# Designing a minibinder for an LpdD-like chaperone-like domain

The target is an LpdD-like chaperone-like domain-containing protein from the Terrabacteria group.

Target sequence: MKHLSYEAGEGIYRVEADVLVLGRDISAAICGGDTPHIGAVALASPRMSLADKEKTSASASVICVTGHKEDELARAAALKLAARFSCQTTVVAGIHIDDATEDDIRVLWKNYEAVMAKILEDLGAHL

Starting binder sequence: RTRAYIVPVYSVEAAIRYAESLGALTPEIRRRIEESGGLPVAVPRPDEDETYFLIVTDDNPDQ

Backbone model:
Amino acid sequence: MKHLSYEAGEGIYRVEADVLVLGRDISAAICGGDTPHIGAVALASPRMSLADKEKTSASASVICVTGHKEDELARAAALKLAARFSCQTTVVAGIHIDDATEDDIRVLWKNYEAVMAKILEDLGAHL
Amino acid sequence: RTRAYIVPVYSVEAAIRYAESLGALTPEIRRRIEESGGLPVAVPRPDEDETYFLIVTDDNPDQ
Repeated sequence: MKHLSYEAGEGIYRVEADVLVLGRDISAAICGGDTPHIGAVALASPRMSLADKEKTSASASVICVTGHKEDELARAAALKLAARFSCQTTVVAGIHIDDATEDDIRVLWKNYEAVMAKILEDLGAHL
Repeated sequence: RTRAYIVPVYSVEAAIRYAESLGALTPEIRRRIEESGGLPVAVPRPDEDETYFLIVTDDNPDQ
């Protein structure tokens, strides 16, 4: 089982992803901010795109932990990876900054996008 | 302490519906969503000590 790590940003704006390769499938944990935690988990499965039969899309199911609302974040990540790599994908997500401003979130989101871009660029070589 | 949630959504319309579902849509928040350009828009729920940050993204693989 391969283990790959990706990161972007510093301090409370740091976003990290640890990715496990399970045969041909992916399990990722994505965390960031000042209090890493389990906020939501998504499971995505690849499928033929409804809009373009020559492209791969995905469908996802999400479980949100009581008191947390990272469900849309976990879903978005799982869908993207499952569609990109045509595999079953789980994503556990927990990104949190207490008393965050819009500027804090803009930085955190940029770092999240950087991590996702690194995964999308690199992970295919390990599948 | 106020908890912050990052909520990616796939259209301006989806962001507006999300804010409405929270009971937090105002004319000001609607305008900010419509003008956001993909930047986060804070949707506070002060009675719950929560703020939802809606981010309109055009990257929807669930098509």

All structures and outcomes here are computed predictions, untested by experiment.

## Round 1

Problem: With the starting design as the baseline, what does I6F do in the binder's first strand?

Solution: It brings a large predicted loss. I6 packs against the target's helical residues I105, L108 and W109. F6 keeps L108 and W109 and reaches L73, I95 and Y112, but leaves I105. Although binder residues 3 to 5 gain contacts, L39, A42 and F53 each lose one. The bigger ring may shift how the whole binder sits.

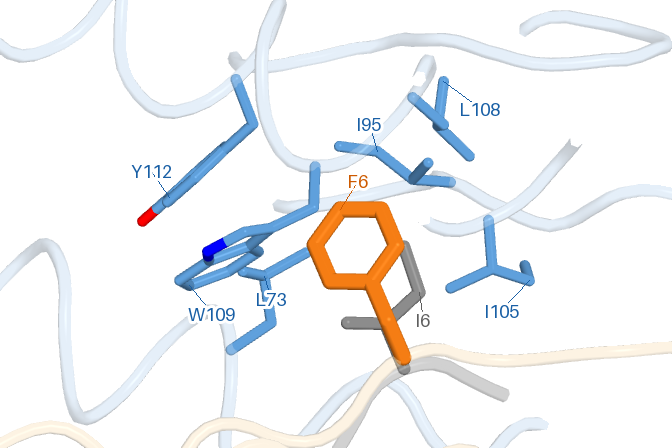
I6F among target L73, I95, I105, L108, W109 and Y112, with the old side chain gray, the new one orange and target residues blue. In every panel, a dashed line is a polar contact in that particular model; some don't hold up in repeat predictions, and the text doesn't count them.

## Round 2

Problem: How does the binder fare with R1Q/V7I/Y10F/F53S?

Solution: The modelled interface deteriorates sharply, and the binder can no longer be placed reliably. In the baseline, R1 forms a salt bridge with target D98, V7 rests on E72, Y10 grazes A76 and L79, and F53 packs against target A100, T101, E102 and I105. Losing that ring is a plausible cause, but the substitutions cannot be separated.

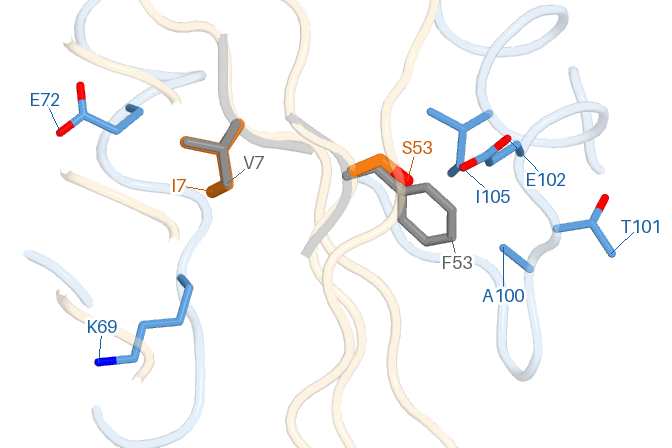
F53S and V7I, superimposed on the earlier design's pose, with target K69, E72, A100, T101, E102 and I105.

## Round 3

Problem: What follows from Y5F/A42I/Y52F/F53D, spread over the binder's strands?

Solution: The set is predicted to be strongly deleterious, leaving no dependable binding arrangement. In the baseline, Y5 hydrogen-bonds to the backbone of target G67, Y52 lies against K69, and both A42 and F53 touch E102. The substitutions remove the tyrosine hydroxyls, enlarge residue 42 and would put a negative charge near E102. Any of these could contribute.

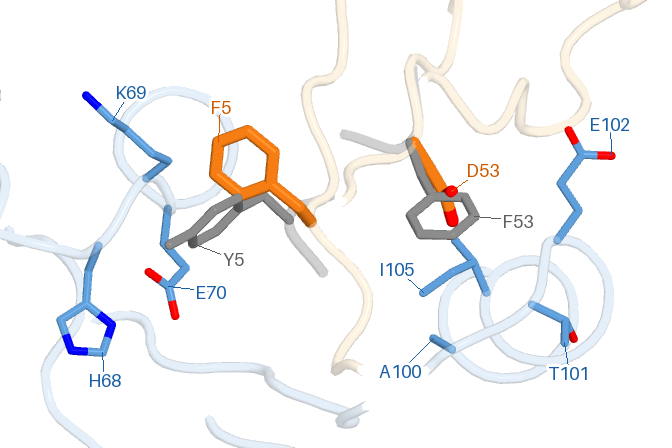
Y5F and F53D, overlaid on the earlier design's pose, with target H68, K69, E70, A100, T101, E102 and I105.

## Round 4

Problem: Does R3P/D47P/E48R/D49G help or hurt?

Solution: The result is a predicted loss. Binder R3 packs on target H96, which P3 only brushes. Proline also lacks a backbone NH and fits poorly in many strands. Positions 47 to 49 make no lasting target contact before or after, though they could affect the fold, so the proline at 3 is only a suspect.

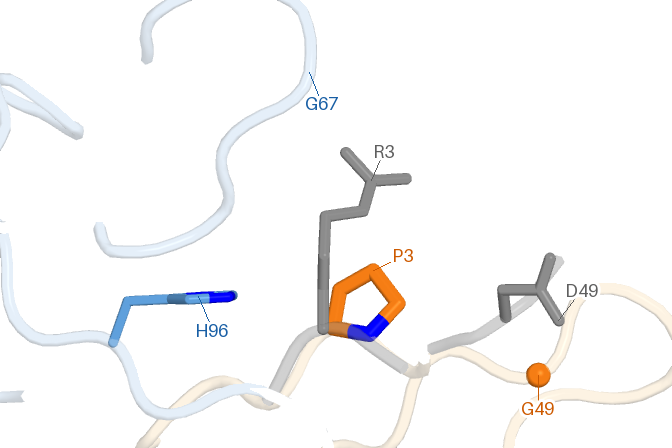
R3P and D49G, shown with target G67 and H96.

## Round 5

Problem: What about R3K alone?

Solution: This substitution is predicted to be neutral. K3 packs on target H96 as R3 does, suggesting that either long, flexible side chain serves. At the binder's far end, Q63 loses a backbone hydrogen bond to target A51 at no evident cost. The baseline keeps R3.

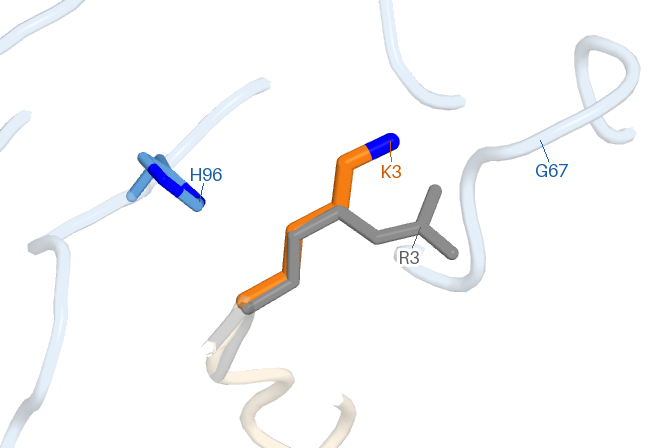
R3K beside target G67 and H96.

## Round 6

Problem: Y18F/I55T alters the binder's first helix and third strand. What is the effect?

Solution: A large loss is predicted, and the binder's position becomes uncertain. Y18 has only a glancing contact with target E72, whereas I55 packs against W109. A smaller, more polar threonine would probably cover that tryptophan less well, although the missing hydroxyl at 18 may also matter.

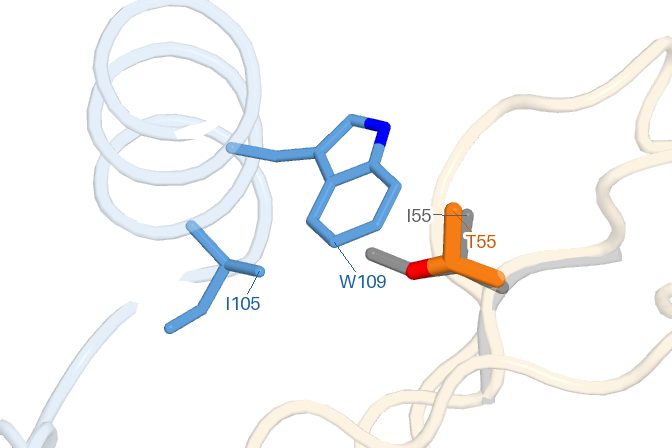
I55T with target I105 and W109.

## Round 7

Problem: How does the first strand respond to A4W?

Solution: The modelled interface deteriorates badly. Binder A4 lightly touches target I95, H96, I97, A100 and I105. W4 packs on all of them, adds L108 and hydrogen-bonds to the I97 backbone. Yet binder T2 loses its hydrogen bonds to D99, and R3 leaves H96. The bulky ring seems to gain its contacts by prying its neighbours off the target.

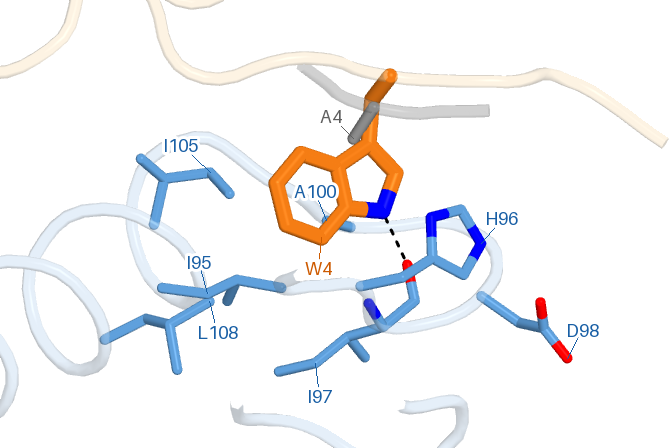
A4W among target I95, H96, I97, D98, A100, I105 and L108.

## Round 8

Problem: What happens with P40S, in the loop before the binder's second strand?

Solution: It is predicted to be deleterious. P40 packs on target I105 and R106, while S40 merely skims these and E102. Binder L39 also loses R106 and F53 loses A100, despite new contacts at residues 3 to 5. Proline probably supplies both a nonpolar surface and a stiff loop that positions L39.

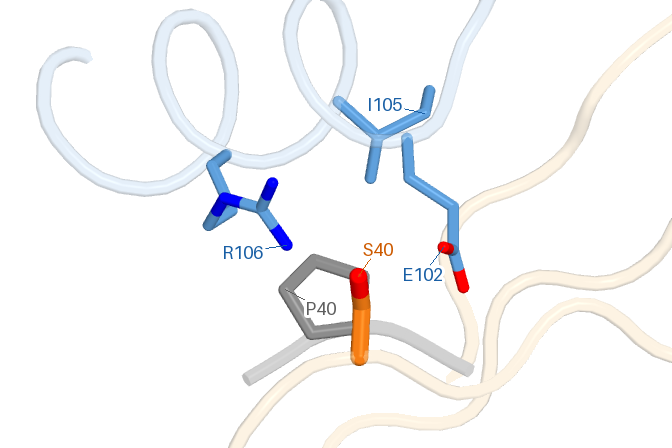
P40S with target E102, I105 and R106.

## Round 9

Problem: What does T2H do near the binder's N-terminus?

Solution: Here the prediction is a loss. H2 keeps the backbone hydrogen bonds that T2 makes with target D99 and adds packing on that residue. Further away, binder Y5 loses its bond to G67, L39 leaves R106 and F53 leaves A100. The local contacts do not explain this, though a small shift of the binder might.

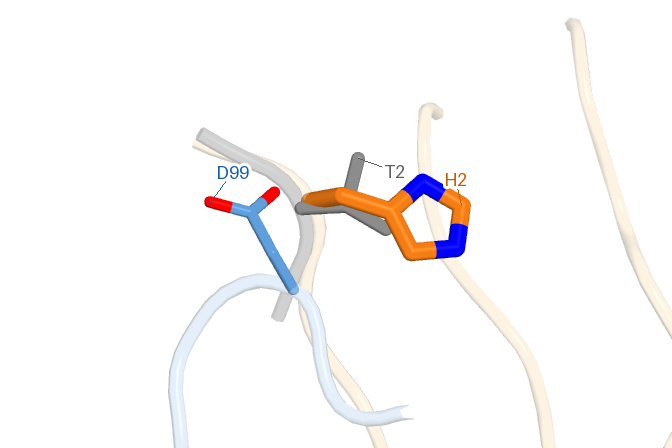
T2H next to target D99.

## Round 10

Problem: Is Y5H/T57R a gain, a loss or neither?

Solution: It is a predicted gain, and the pair enters the baseline. Binder T57 has no persistent target contact, but R57 packs on W109 and forms a salt bridge with E113. Arginine suits such a site, offering a long stem for the ring and a charged tip for the acid.

H5 keeps target K69 but gives up the contacts of Y5 with G67 and H68. Binder P61 gains A76, while V7 loses E72 and D62 loses R47 and L79. R57 looks like the natural explanation, but this round cannot divide the credit.

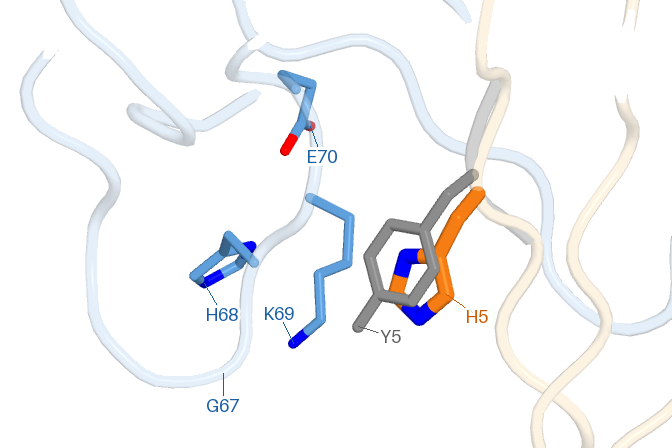
Y5H with target G67, H68, K69 and E70.

## Round 11

Problem: On this new baseline, how does A4S fare?

Solution: The modelled interface improves, and S4 is carried forward. Binder A4 now has a backbone hydrogen bond to target H96. Serine keeps it and adds hydrogen bonds to the backbones of I97 and A100. Recall that tryptophan also bonded to I97, but its neighbours lost contacts. Serine appears small enough to reach these polar groups without crowding the strand.

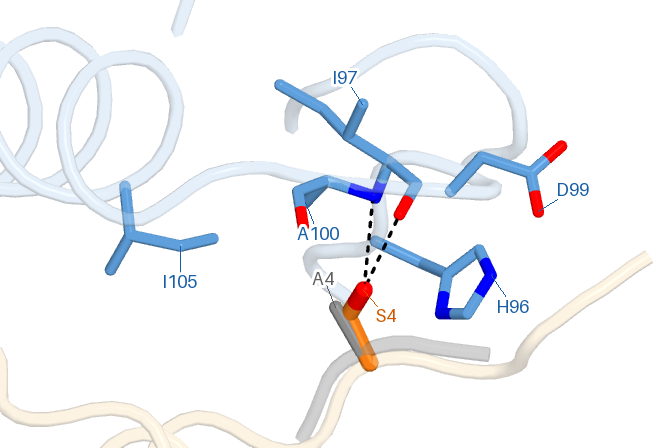
A4S with target H96, I97, D99, A100 and I105.

## Round 12

Problem: What comes of V7R/D47E?

Solution: The pair is predicted to be neutral and is not kept. Binder V7 has no stable contact in this baseline, whereas R7 forms a salt bridge with target D71 and packs on E72. Q63 also gains a backbone bond to L50, and position 47 stays off the target. Exposed salt bridges compete with water, which may explain why the new pairing brings no clear benefit.

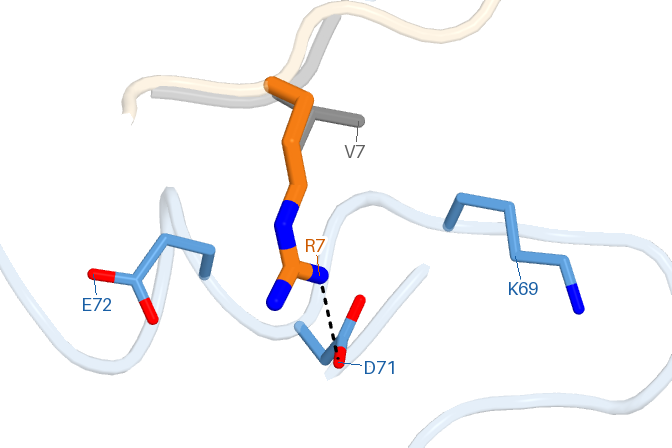
V7R with target K69, D71 and E72.

## Round 13

Problem: And what of V7R/E34R/D47E/D58K?

Solution: This combination is predicted to be beneficial and becomes the baseline. Binder R7 again pairs with target D71 and lies against E72. The difference from round 12 is E34R, in the second helix, and D58K, in a loop, yet neither position holds a target contact before or after. Both replace an acid with a base, so a longer-range charge effect is possible, but the contacts give no explanation.

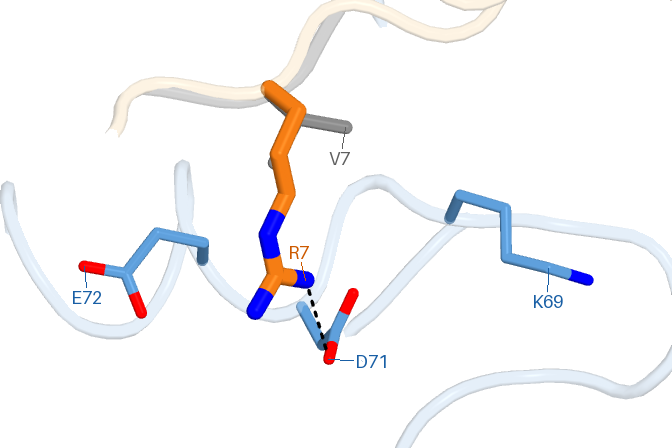
V7R in the combined variant, with target K69, D71 and E72.

## Round 14

Problem: How does A14G/E48R affect the design?

Solution: The modelled interface is essentially unchanged, and the baseline stands. Binder position 14, in the first helix, and position 48, in a loop, make no regular contact with the target in either form. Glycine usually weakens a helix, but no cost is apparent here.

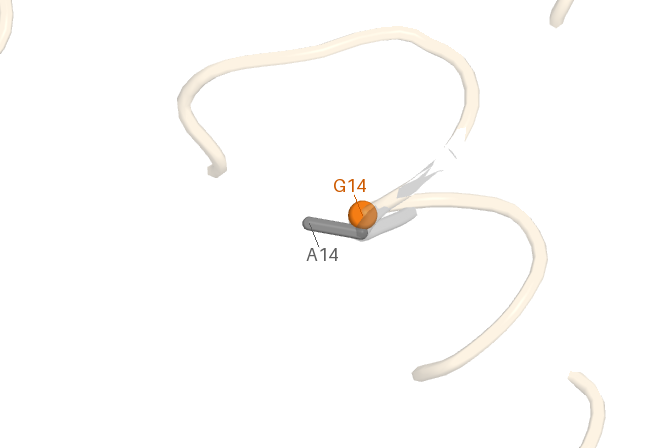
A14G, with no target residue near enough to be drawn.

## Round 15

Problem: What does F53L do in the binder's third strand?

Solution: It causes a large predicted loss, with no trustworthy placement of the binder. F53 spans target A100, T101, E102 and I105, where a loop runs into a helix. Leucine is also hydrophobic, so the ring's size and flat shape probably matter. This single substitution strengthens the suspicion that losing F53 hurt in rounds 2 and 3.

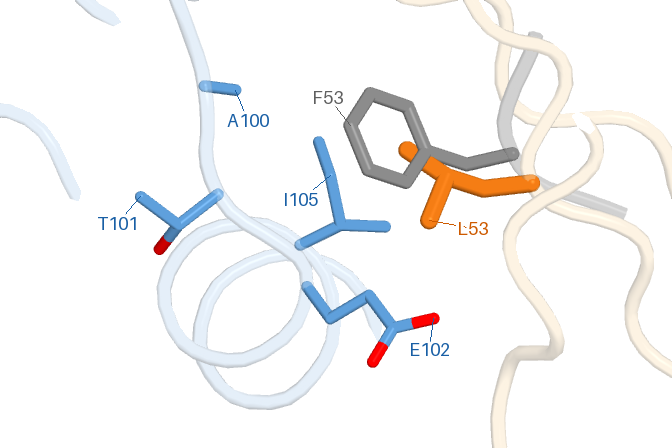
F53L with target A100, T101, E102 and I105.

## Round 16

Problem: What is the effect of E48R by itself?

Solution: Neither gain nor loss is predicted, so E48 stays. Neither side chain engages the target steadily from this binder loop. Making the binder more positive is therefore not always helpful, and any charge effect in round 13 presumably depends on location or size.

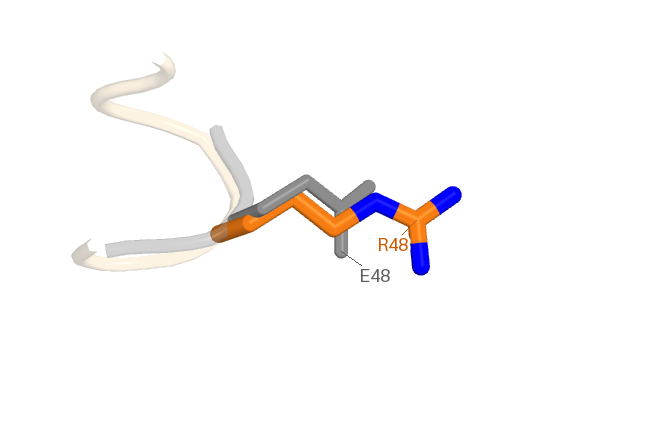
E48R, with no target residue within drawing range.

## Round 17

Problem: How does the binder respond to R57Q?

Solution: The substitution is predicted to be neutral, and R57 is retained. In this baseline, R57 pairs with target E113 but also sits near the like charge of K80. Q57 only grazes W109 and E113, and binder D59 loses its salt bridge to K80. Relief of the repulsion may offset the lost attractions. The arginine is dispensable here, which cautions against crediting it alone for round 10.

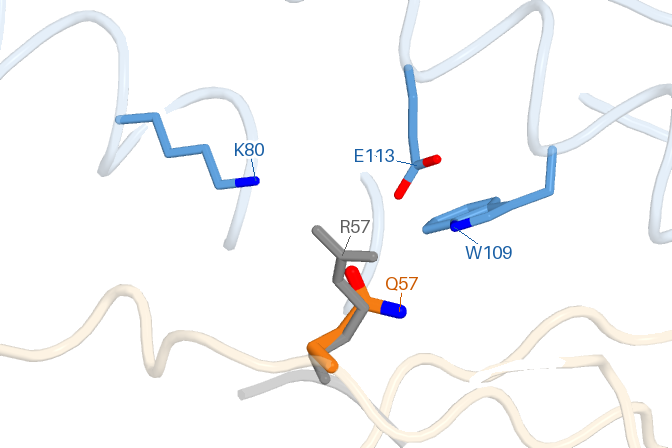
R57Q with target K80, W109 and E113.

## What this target wants from a binder

The best design is the baseline set in round 13, carrying A4S/Y5H/V7R/E34R/D47E/T57R/D58K. It shows a large predicted gain over the start, and its interface is modelled with confidence.

Final binder sequence: RTRSHIRPVYSVEAAIRYAESLGALTPEIRRRIRESGGLPVAVPRPEEDETYFLIVRKDNPDQ

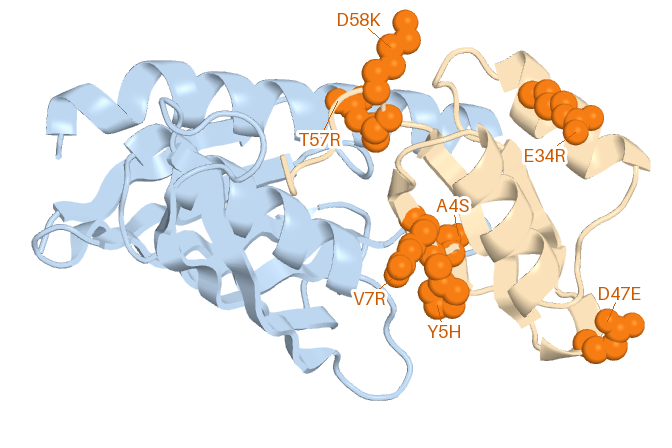
The whole final complex, with the target pale blue, the binder pale orange and side chains that differ from the start as orange spheres.

The predictions favor a closely fitted nonpolar centre. Binder I6 and P8 cover target L73 and W109, with I6 also reaching I105. F53 needs its ring against target residues 100 to 102 and I105, and proline is preferred to serine at 40, against I105 and R106. I55 on W109 is probably worth keeping, although it is only changed alongside Y18.

Along the target's H96 to A100 stretch, the predictions favor backbone hydrogen bonding, with threonine at binder position 2, arginine or lysine at 3, and a small, polar serine at 4. Around the rim, binder R1, R7, R32, R57, D59 and D62 pair with target D98, D71, E102, E113, K80 and R75, respectively, although the results at 7 and 57 suggest that an individual salt bridge may add little.

The changes to avoid, by these predictions, are shrinking F53 or P40 and forcing larger rings into positions 2, 4 or 6, where added local contacts come with losses elsewhere in the interface.